# Designing a minibinder for an AbiEii/AbiGii toxin family protein

The target is a nucleotidyl transferase AbiEii/AbiGii toxin family protein from Thermodesulfobacterium geofontis.

Target sequence: MDEISNFWEILKQIFEEFNNKKVSYCIVGGIALNLYGIVRRTLDVDLFIKPESENLKKIIESLKKIFKDQELEKLKPSDFYTYSVIRYGTPQGFYVDLITKFGEAINWETVENAIEWINLEENLRVPVASIDLLIKMKENASLFREKDKVDLFYLKKLKELKNKGFNK

Starting binder: NIYADAQNFVLDPEDGDKVLVILLFYDDDGEIIGKEKIYFIIKDGMEDLYYELFEIRQEIRFASPKELKKALKKLYKFVERIRKKN

Modelled complex:
């Protein structure tokens, strides 16, 4: 109970800070699935980010402000050119994954055009990968696990509901 | 008229899934006029409940104002049932 309240509050701090600094990002993975109502276990906060020097600096500065963790002093914008995913293990025991490329087909230009803005609280709107993008990411994953089949089932169900004319 | 959406977050602790449901209530202009936070645990081995929560959440999201109270009642009964099992 207390652990999930802390997790939620830290997520809000990340998204508030990113929005205040005008970071270019998009929520993907397990948190995105949760926001659509899919019950998916996660210890990761998966964020697709724009791999531009100024954006990367904003992200690093935001994380330093929130976590005050000396491990973040080692992180530089240039690290994101070497790796398509950088995993930051927070002091609280969950991970922040910063993704700049996913498979061959998914880069920031793809993601930027597939953002859905979701209200998380009264003064907090967050950019979330569309249902179609989440399906595309699952279909382009290099490792396809049993839980990915379950995720795809729910995502396709949501797409079906949208196509049947339900207003959102 | 009042509309709603239910969002859920799931943390995977060692002793079962901790679930946070956030209800956001909207008026006809799309302004948020209220919210509610609901916490509960789904024990390991009770994954069928995940689909039930998903269906309830979609029912709330797509409910007309006339249907909303019925959809919300399903959520509250679901949570009550879960809490009794825990």

All structures and outcomes here are computed rather than measured, so real binding may differ.

## 1. Leu24 to Gln

Problem: Binder Leu24, on the second strand, rests against target Asn119. Does polar Gln suit this spot?

Solution: The mutant is inferior by the score. It has no reliable placement on the target, so the cause is uncertain, but the site may need a nonpolar side chain.

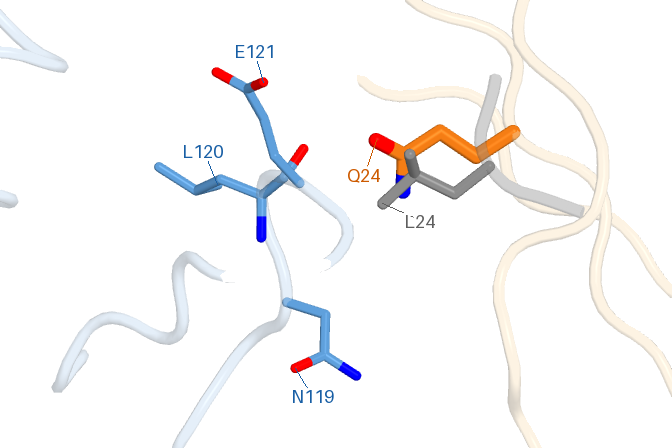
Leu24 to Gln near target Asn119, Leu120 and Glu121, with the old side chain gray, the new one orange and target residues blue. Only one of the repeated predictions is pictured each time, with dashes for its possible hydrogen bonds; some don't hold up in repeat predictions, and the text doesn't count them.

## 2. Phe9 to Leu and Tyr39 to Leu

Problem: Binder Phe9, on the first strand, meets target Trp8, Ile31 and Leu35, while Tyr39, on the third, meets target Met1 and Ile4. Can Leu replace both rings?

Solution: The pair is predicted to be deleterious, and no dependable pose emerges. Leu may fill the hydrophobic patch around binder Phe9 less well, though neither mutation is tested alone.

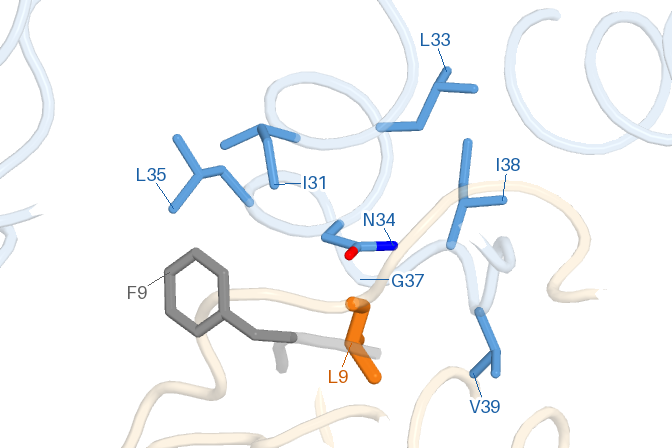
Phe9 to Leu, laid onto the earlier pose, near target Ile31, Asn34 and Leu35.

## 3. Asn8 to Glu

Problem: Binder Asn8, on the first strand, lies against target Gly37. What does a longer, charged side chain do here?

Solution: The modelled interaction gets weaker, and the binder's position becomes uncertain. So close to the target backbone, Glu may lack both room and a partner for its charge.

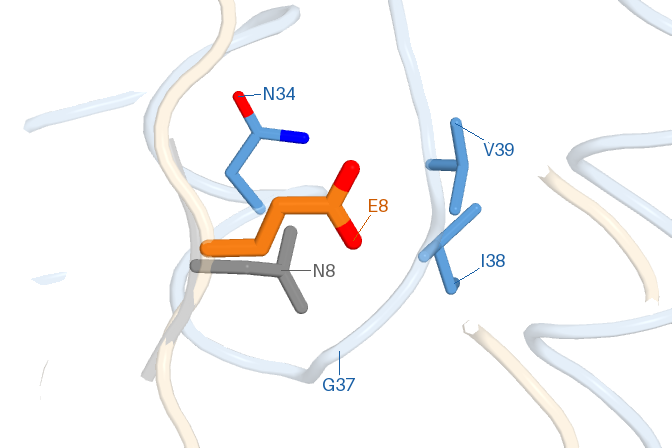
Asn8 to Glu near target Asn34, Gly37, Ile38 and Val39.

## 4. Val10 to Phe and Phe40 to Ile

Problem: Binder Val10 hydrogen-bonds through its backbone to target Asn34 and touches Val39, Arg40 and Arg41. Binder Phe40, on the third strand, has no lasting target contact. What follows from changing both?

Solution: Together they are predicted to be neutral and are not kept. Phe10 only grazes target Phe7 and Asn34, and Ile40 stays out of contact. Binder Leu11 and Asp12 lose contacts while Pro13 reaches target Leu43, which may partly compensate.

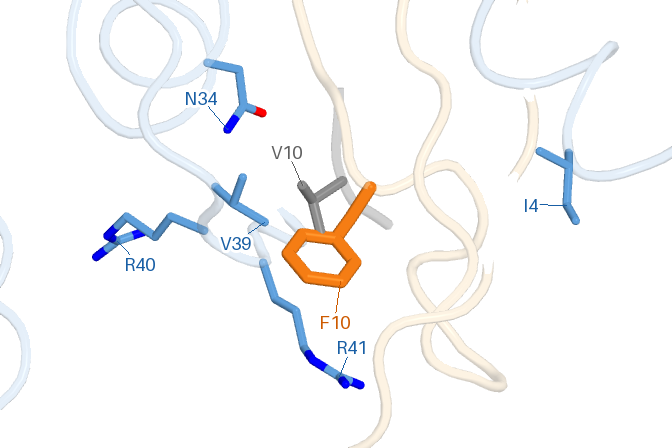
Val10 to Phe near target Asn34, Val39, Arg40 and Arg41.

## 5. Phe62 to Met

Problem: Phe62, on the binder's helix, leans on target Phe166 and Asn167. How does flexible Met compare?

Solution: This mutant is predicted to bind more tightly and becomes the best design so far. Met62 touches target Leu161 and Phe166. A slimmer side chain may settle here more easily than a rigid ring.

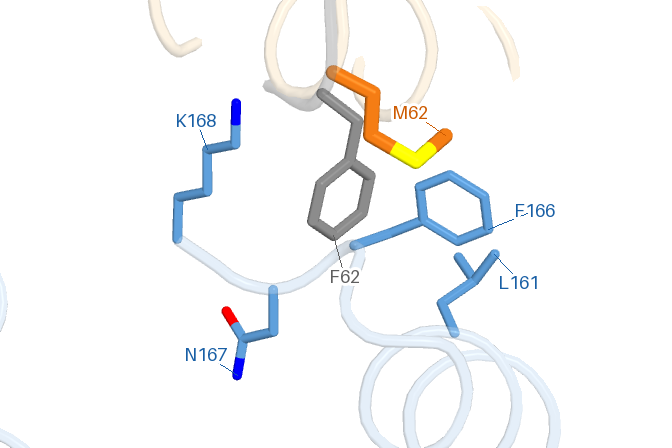
Phe62 to Met near target Leu161, Phe166 and Asn167.

## 6. Leu20 to Gln and Phe54 to Ile

Problem: Binder Leu20, on the second strand, touches target Ile4 and Trp8. Phe54, on the binder's helix, sits among target Gly37, Ile38, Tyr154, Lys157 and Leu158. What happens when one turns polar and the other shrinks?

Solution: The modelled interaction gets much weaker, with no trustworthy pose. Either mutation could disrupt hydrophobic packing, and their effects cannot be separated.

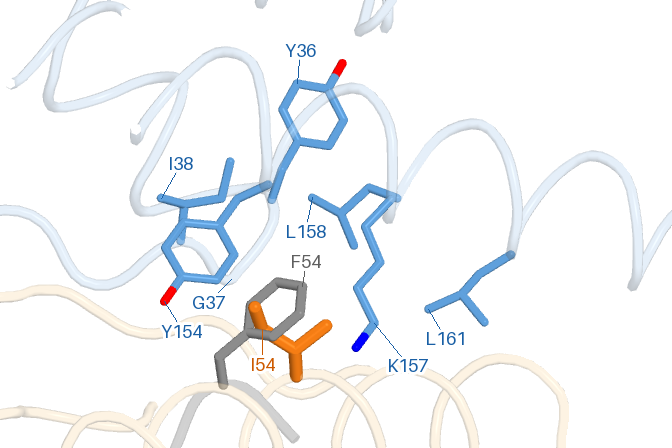
Phe54 to Ile near target Ile38, Tyr154, Lys157 and Leu158.

## 7. Phe54 to Leu and Glu55 to Asp

Problem: Next to binder Phe54 in its pocket, Glu55 just brushes target Lys157. Do Leu and the shorter Asp fit?

Solution: The mutant is far inferior by the score and cannot be placed with confidence. Both mutants lacking Phe54 fare badly, suggesting that the pocket needs the ring, although each carries a second mutation.

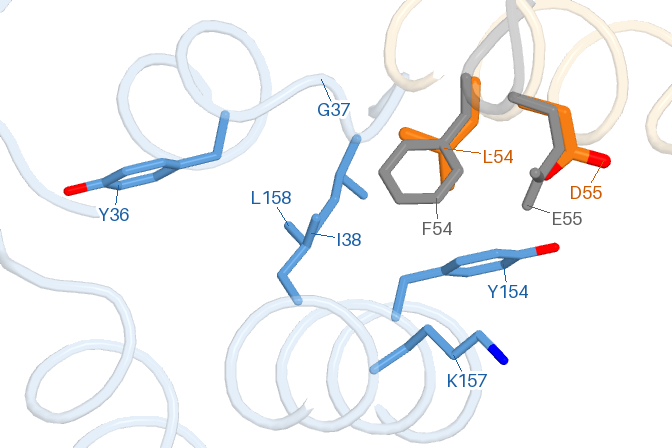
Phe54 to Leu and Glu55 to Asp near target Ile38, Tyr154, Lys157 and Leu158.

## 8. Lys18 to Gln

Problem: In the best design so far, binder Lys18, on the second strand, touches target Ile4. What does uncharged Gln change?

Solution: It is predicted to be strongly beneficial and is carried forward. Gln18 hydrogen-bonds to the backbone of target Glu3 and Ile4, while binder Asn8 gains a bond to target Asn34 and Phe9 reaches target Ile4. The amide probably anchors the start of the target's first helix, where backbone groups often lack partners.

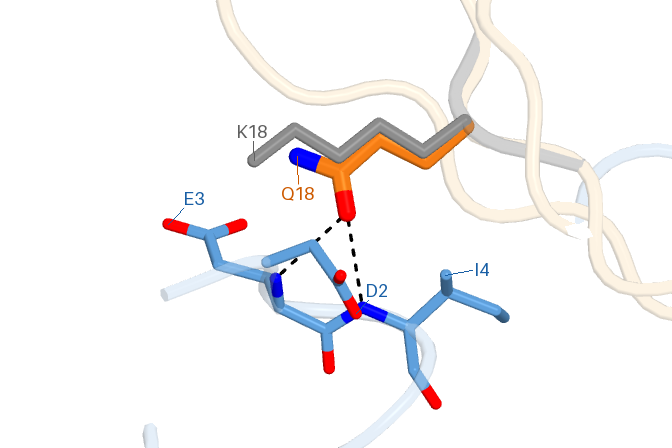
Lys18 to Gln near target Asp2, Glu3 and Ile4.

## 9. Gln7 to Met and Tyr39 to Phe

Problem: Binder Gln7, on the first strand, touches target Leu35 and hydrogen-bonds to the backbone of target Asn119. Binder Tyr39 now lies against target Asp2 and Ile4. How do less polar residues fare?

Solution: The modelled interaction gets stronger, and both mutations stay. Met7 gives up the hydrogen bond but contacts target Leu35 and Leu120, while Phe39 keeps the same partners. Nonpolar packing by Met7 is a plausible cause, though it is not isolated.

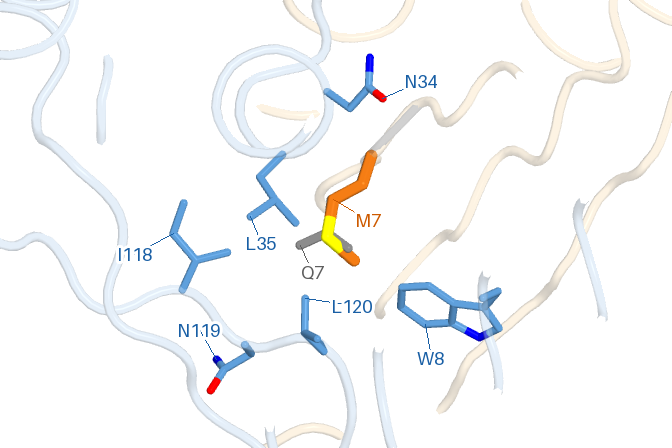
Gln7 to Met near target Leu35, Asn119 and Leu120.

## 10. Val19 to Ile and Arg57 to Leu

Problem: Binder Val19, on the second strand, has no regular target contact. Arg57, on the binder's helix, touches target Tyr36 and Gly37 and hydrogen-bonds to the Tyr36 backbone. What do Ile and Leu bring?

Solution: The mutant is superior by the score and becomes the best design so far. Ile19 skims target Ile4, and Leu57 touches only target Gly37. Binder Asn8 rearranges its hydrogen bonds toward target Asn34 and Ile38, so the pair's benefit may be indirect.

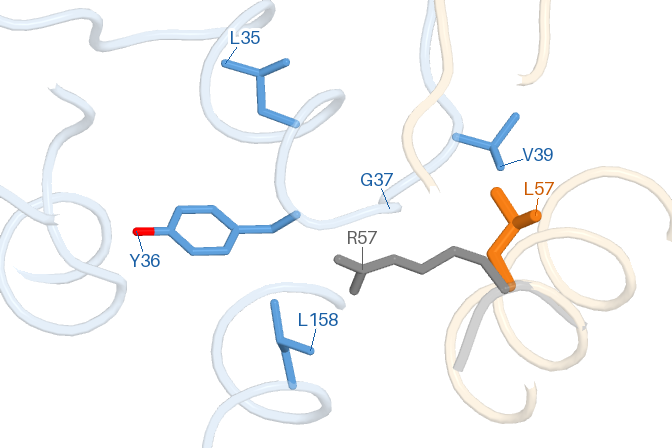
Arg57 to Leu near target Tyr36, Gly37 and Val39.

## 11. Phe39 to Gly

Problem: Binder Phe39 covers target Asp2 and Ile4. What if its side chain is removed?

Solution: The predicted effect is neutral, and Phe39 stays. Gly39 hardly reaches target Met1, while binder Gln18 trades a backbone bond with target Glu3 for one with Met1. The ring seems dispensable, perhaps because this end of the target can adjust.

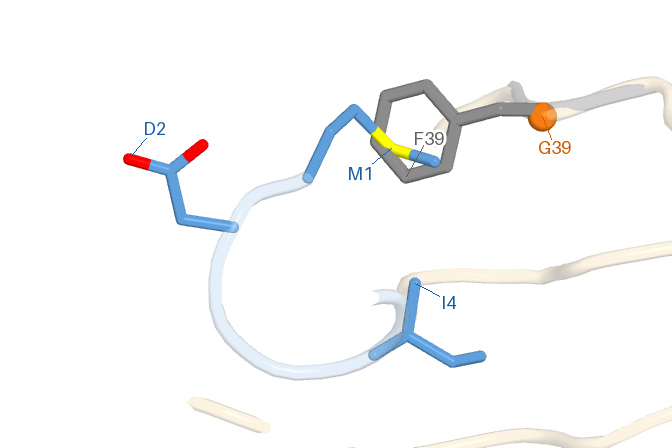
Phe39 to Gly near target Met1, Asp2 and Ile4.

## 12. Asn8 to His

Problem: Binder Asn8 now hydrogen-bonds to the side chain and backbone of target Asn34 and the backbone of Ile38, and touches Val39. Can His do the same job?

Solution: The mutant is predicted to bind much more weakly. His8 keeps the bonds to the backbone and touches more of target Asn34 to Val39, but loses the bond to the Asn34 side chain. Like Glu, it may be too large for a site that suits a small amide.

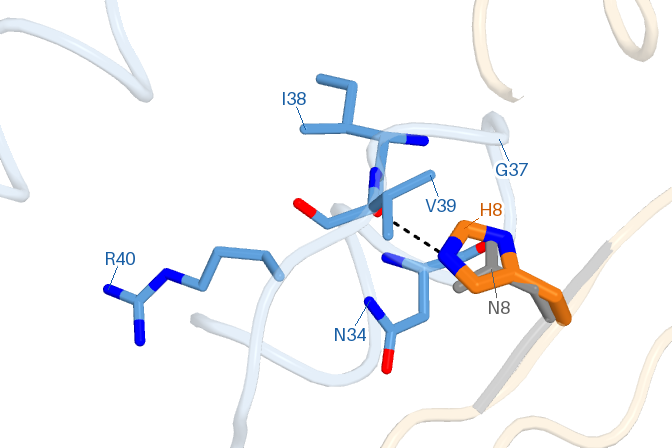
Asn8 to His near target Asn34, Gly37, Ile38 and Val39.

## 13. Leu24 to Glu

Problem: Binder Leu24 now contacts target Asn119 and Leu120. How is a negative charge received?

Solution: It is predicted to be strongly deleterious. Glu24 retains only the contact with target Leu120, and binder Tyr26 loses its hydrogen bond to target Asn119. Together with the Gln result, this suggests a preference for a nonpolar residue.

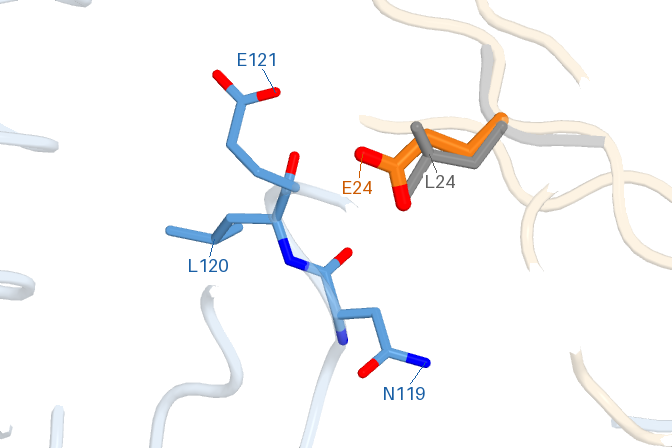
Leu24 to Glu near target Asn119, Leu120 and Glu121.

## 14. Tyr51 to Glu

Problem: Tyr51, on the binder's helix, rests on target Phe153 and Tyr154. What does an acid do there?

Solution: Predicted binding is about the same, and Tyr51 stays. Glu51 loses target Phe153 but keeps Tyr154, and both it and binder Glu55 form salt bridges with target Lys157. Charge pairing may offset the lost packing.

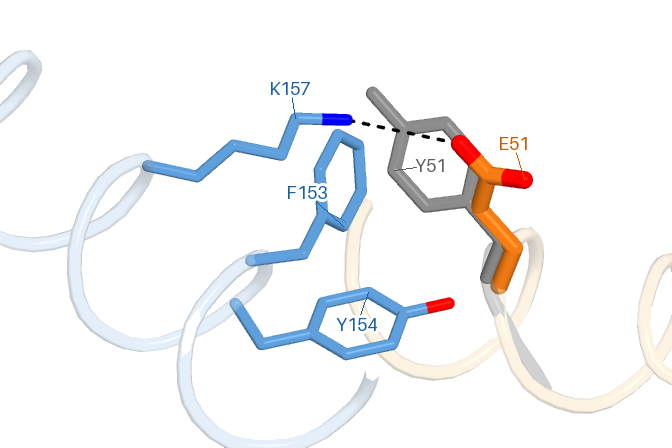
Tyr51 to Glu near target Phe153, Tyr154 and Lys157.

## 15. Met62 to Asn

Problem: Binder Met62 now touches only target Leu161. How does a short, polar residue compare?

Solution: The two are about level by the score, so Met62 remains. Asn62 touches target Phe166 and hydrogen-bonds to Asn167, as binder Gln58 and Arg61 now also do. These bonds are probably exposed to water and so add little.

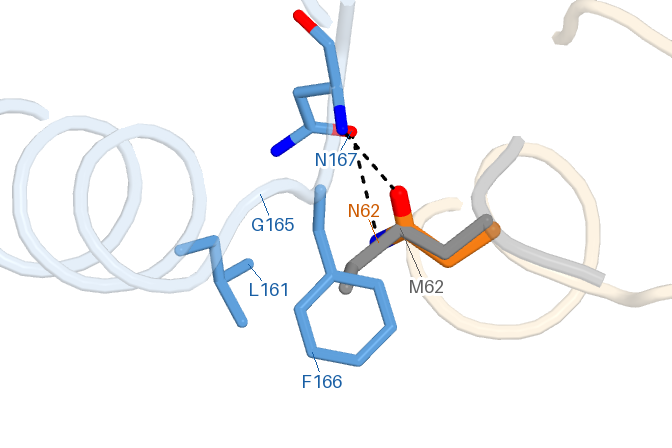
Met62 to Asn near target Leu161, Phe166 and Asn167.

## 16. Lys35 to Arg and Arg61 to Met

Problem: Binder Lys35, on the third strand, forms a salt bridge with target Glu121. Arg61, on the binder's helix, touches target Tyr36 and hydrogen-bonds to its backbone. What is the combined effect of replacing them?

Solution: The modelled interaction barely changes, and neither mutation is kept. Arg35 preserves the bridge but lies near the positive target Lys12, while Met61 only brushes target Tyr36, Gly37 and Lys168. The lost hydrogen bond appears inessential, at least in this combination.

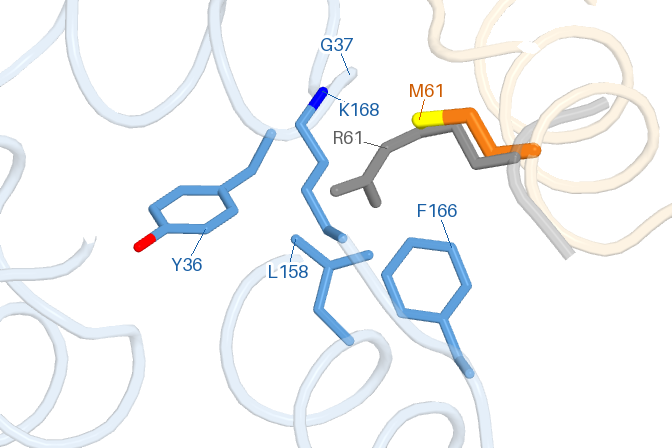
Arg61 to Met near target Tyr36, Gly37 and Lys168.

## 17. Tyr51 to His

Problem: Can the smaller, polar ring of His replace binder Tyr51 against target Phe153 and Tyr154?

Solution: The mutation is predicted to be neutral and is set aside. His51 loses target Phe153 but touches and hydrogen-bonds to Tyr154, apparently an even trade.

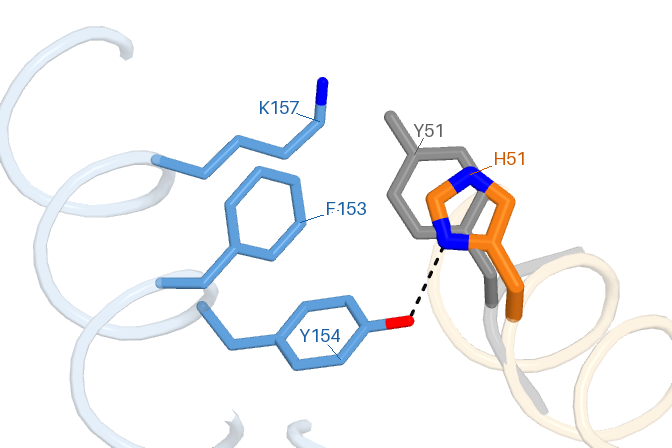
Tyr51 to His near target Phe153, Tyr154 and Lys157.

## 18. Tyr51 to Phe

Problem: Does binder Tyr51 need its hydroxyl beside target Phe153 and Tyr154?

Solution: Predicted binding is essentially unchanged, and Tyr51 is retained. Phe51 touches the same two target residues, so the hydroxyl seems to contribute little.

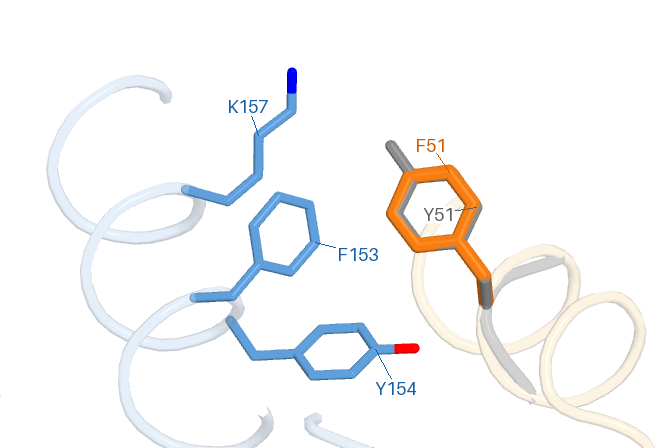
Tyr51 to Phe near target Phe153, Tyr154 and Lys157.

## What this target wants

The best design overall is mutant 10, carrying Gln7 to Met, Lys18 to Gln, Val19 to Ile, Tyr39 to Phe, Arg57 to Leu and Phe62 to Met. It is far superior to the start by the score, and its predicted interface is confident.

Final binder: NIYADAMNFVLDPEDGDQILVILLFYDDDGEIIGKEKIFFIIKDGMEDLYYELFEILQEIRMASPKELKKALKKLYKFVERIRKKN

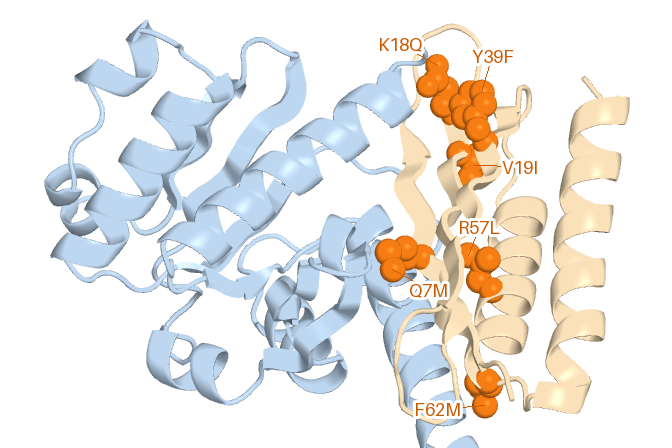
The final complex, with the target pale blue, the binder pale orange and the side chains that differ from the start as orange spheres.

The predictions favor two amides on the binder's strands: Gln18 at the backbone of target Glu3 and Ile4, and Asn8 beside target Asn34 and Ile38. They also favor nonpolar Leu24 against target Asn119 and Leu120.

With less certainty, because these positions changed only in pairs, they favor binder Phe9 and Leu20 around target Ile4 and Trp8, Met7 between target Leu35 and Leu120, and Phe54 among target Ile38, Tyr154 and Lys157. Binder Asp12 and Asp17 form salt bridges with target Arg41 but are untested.

Binder positions 39 and 51 appear tolerant, and at 62 Met or Asn is preferred to Phe. The predictions argue against Glu or His at 8, Gln or Glu at 24 and, probably, smaller aliphatic residues at 9 and 54.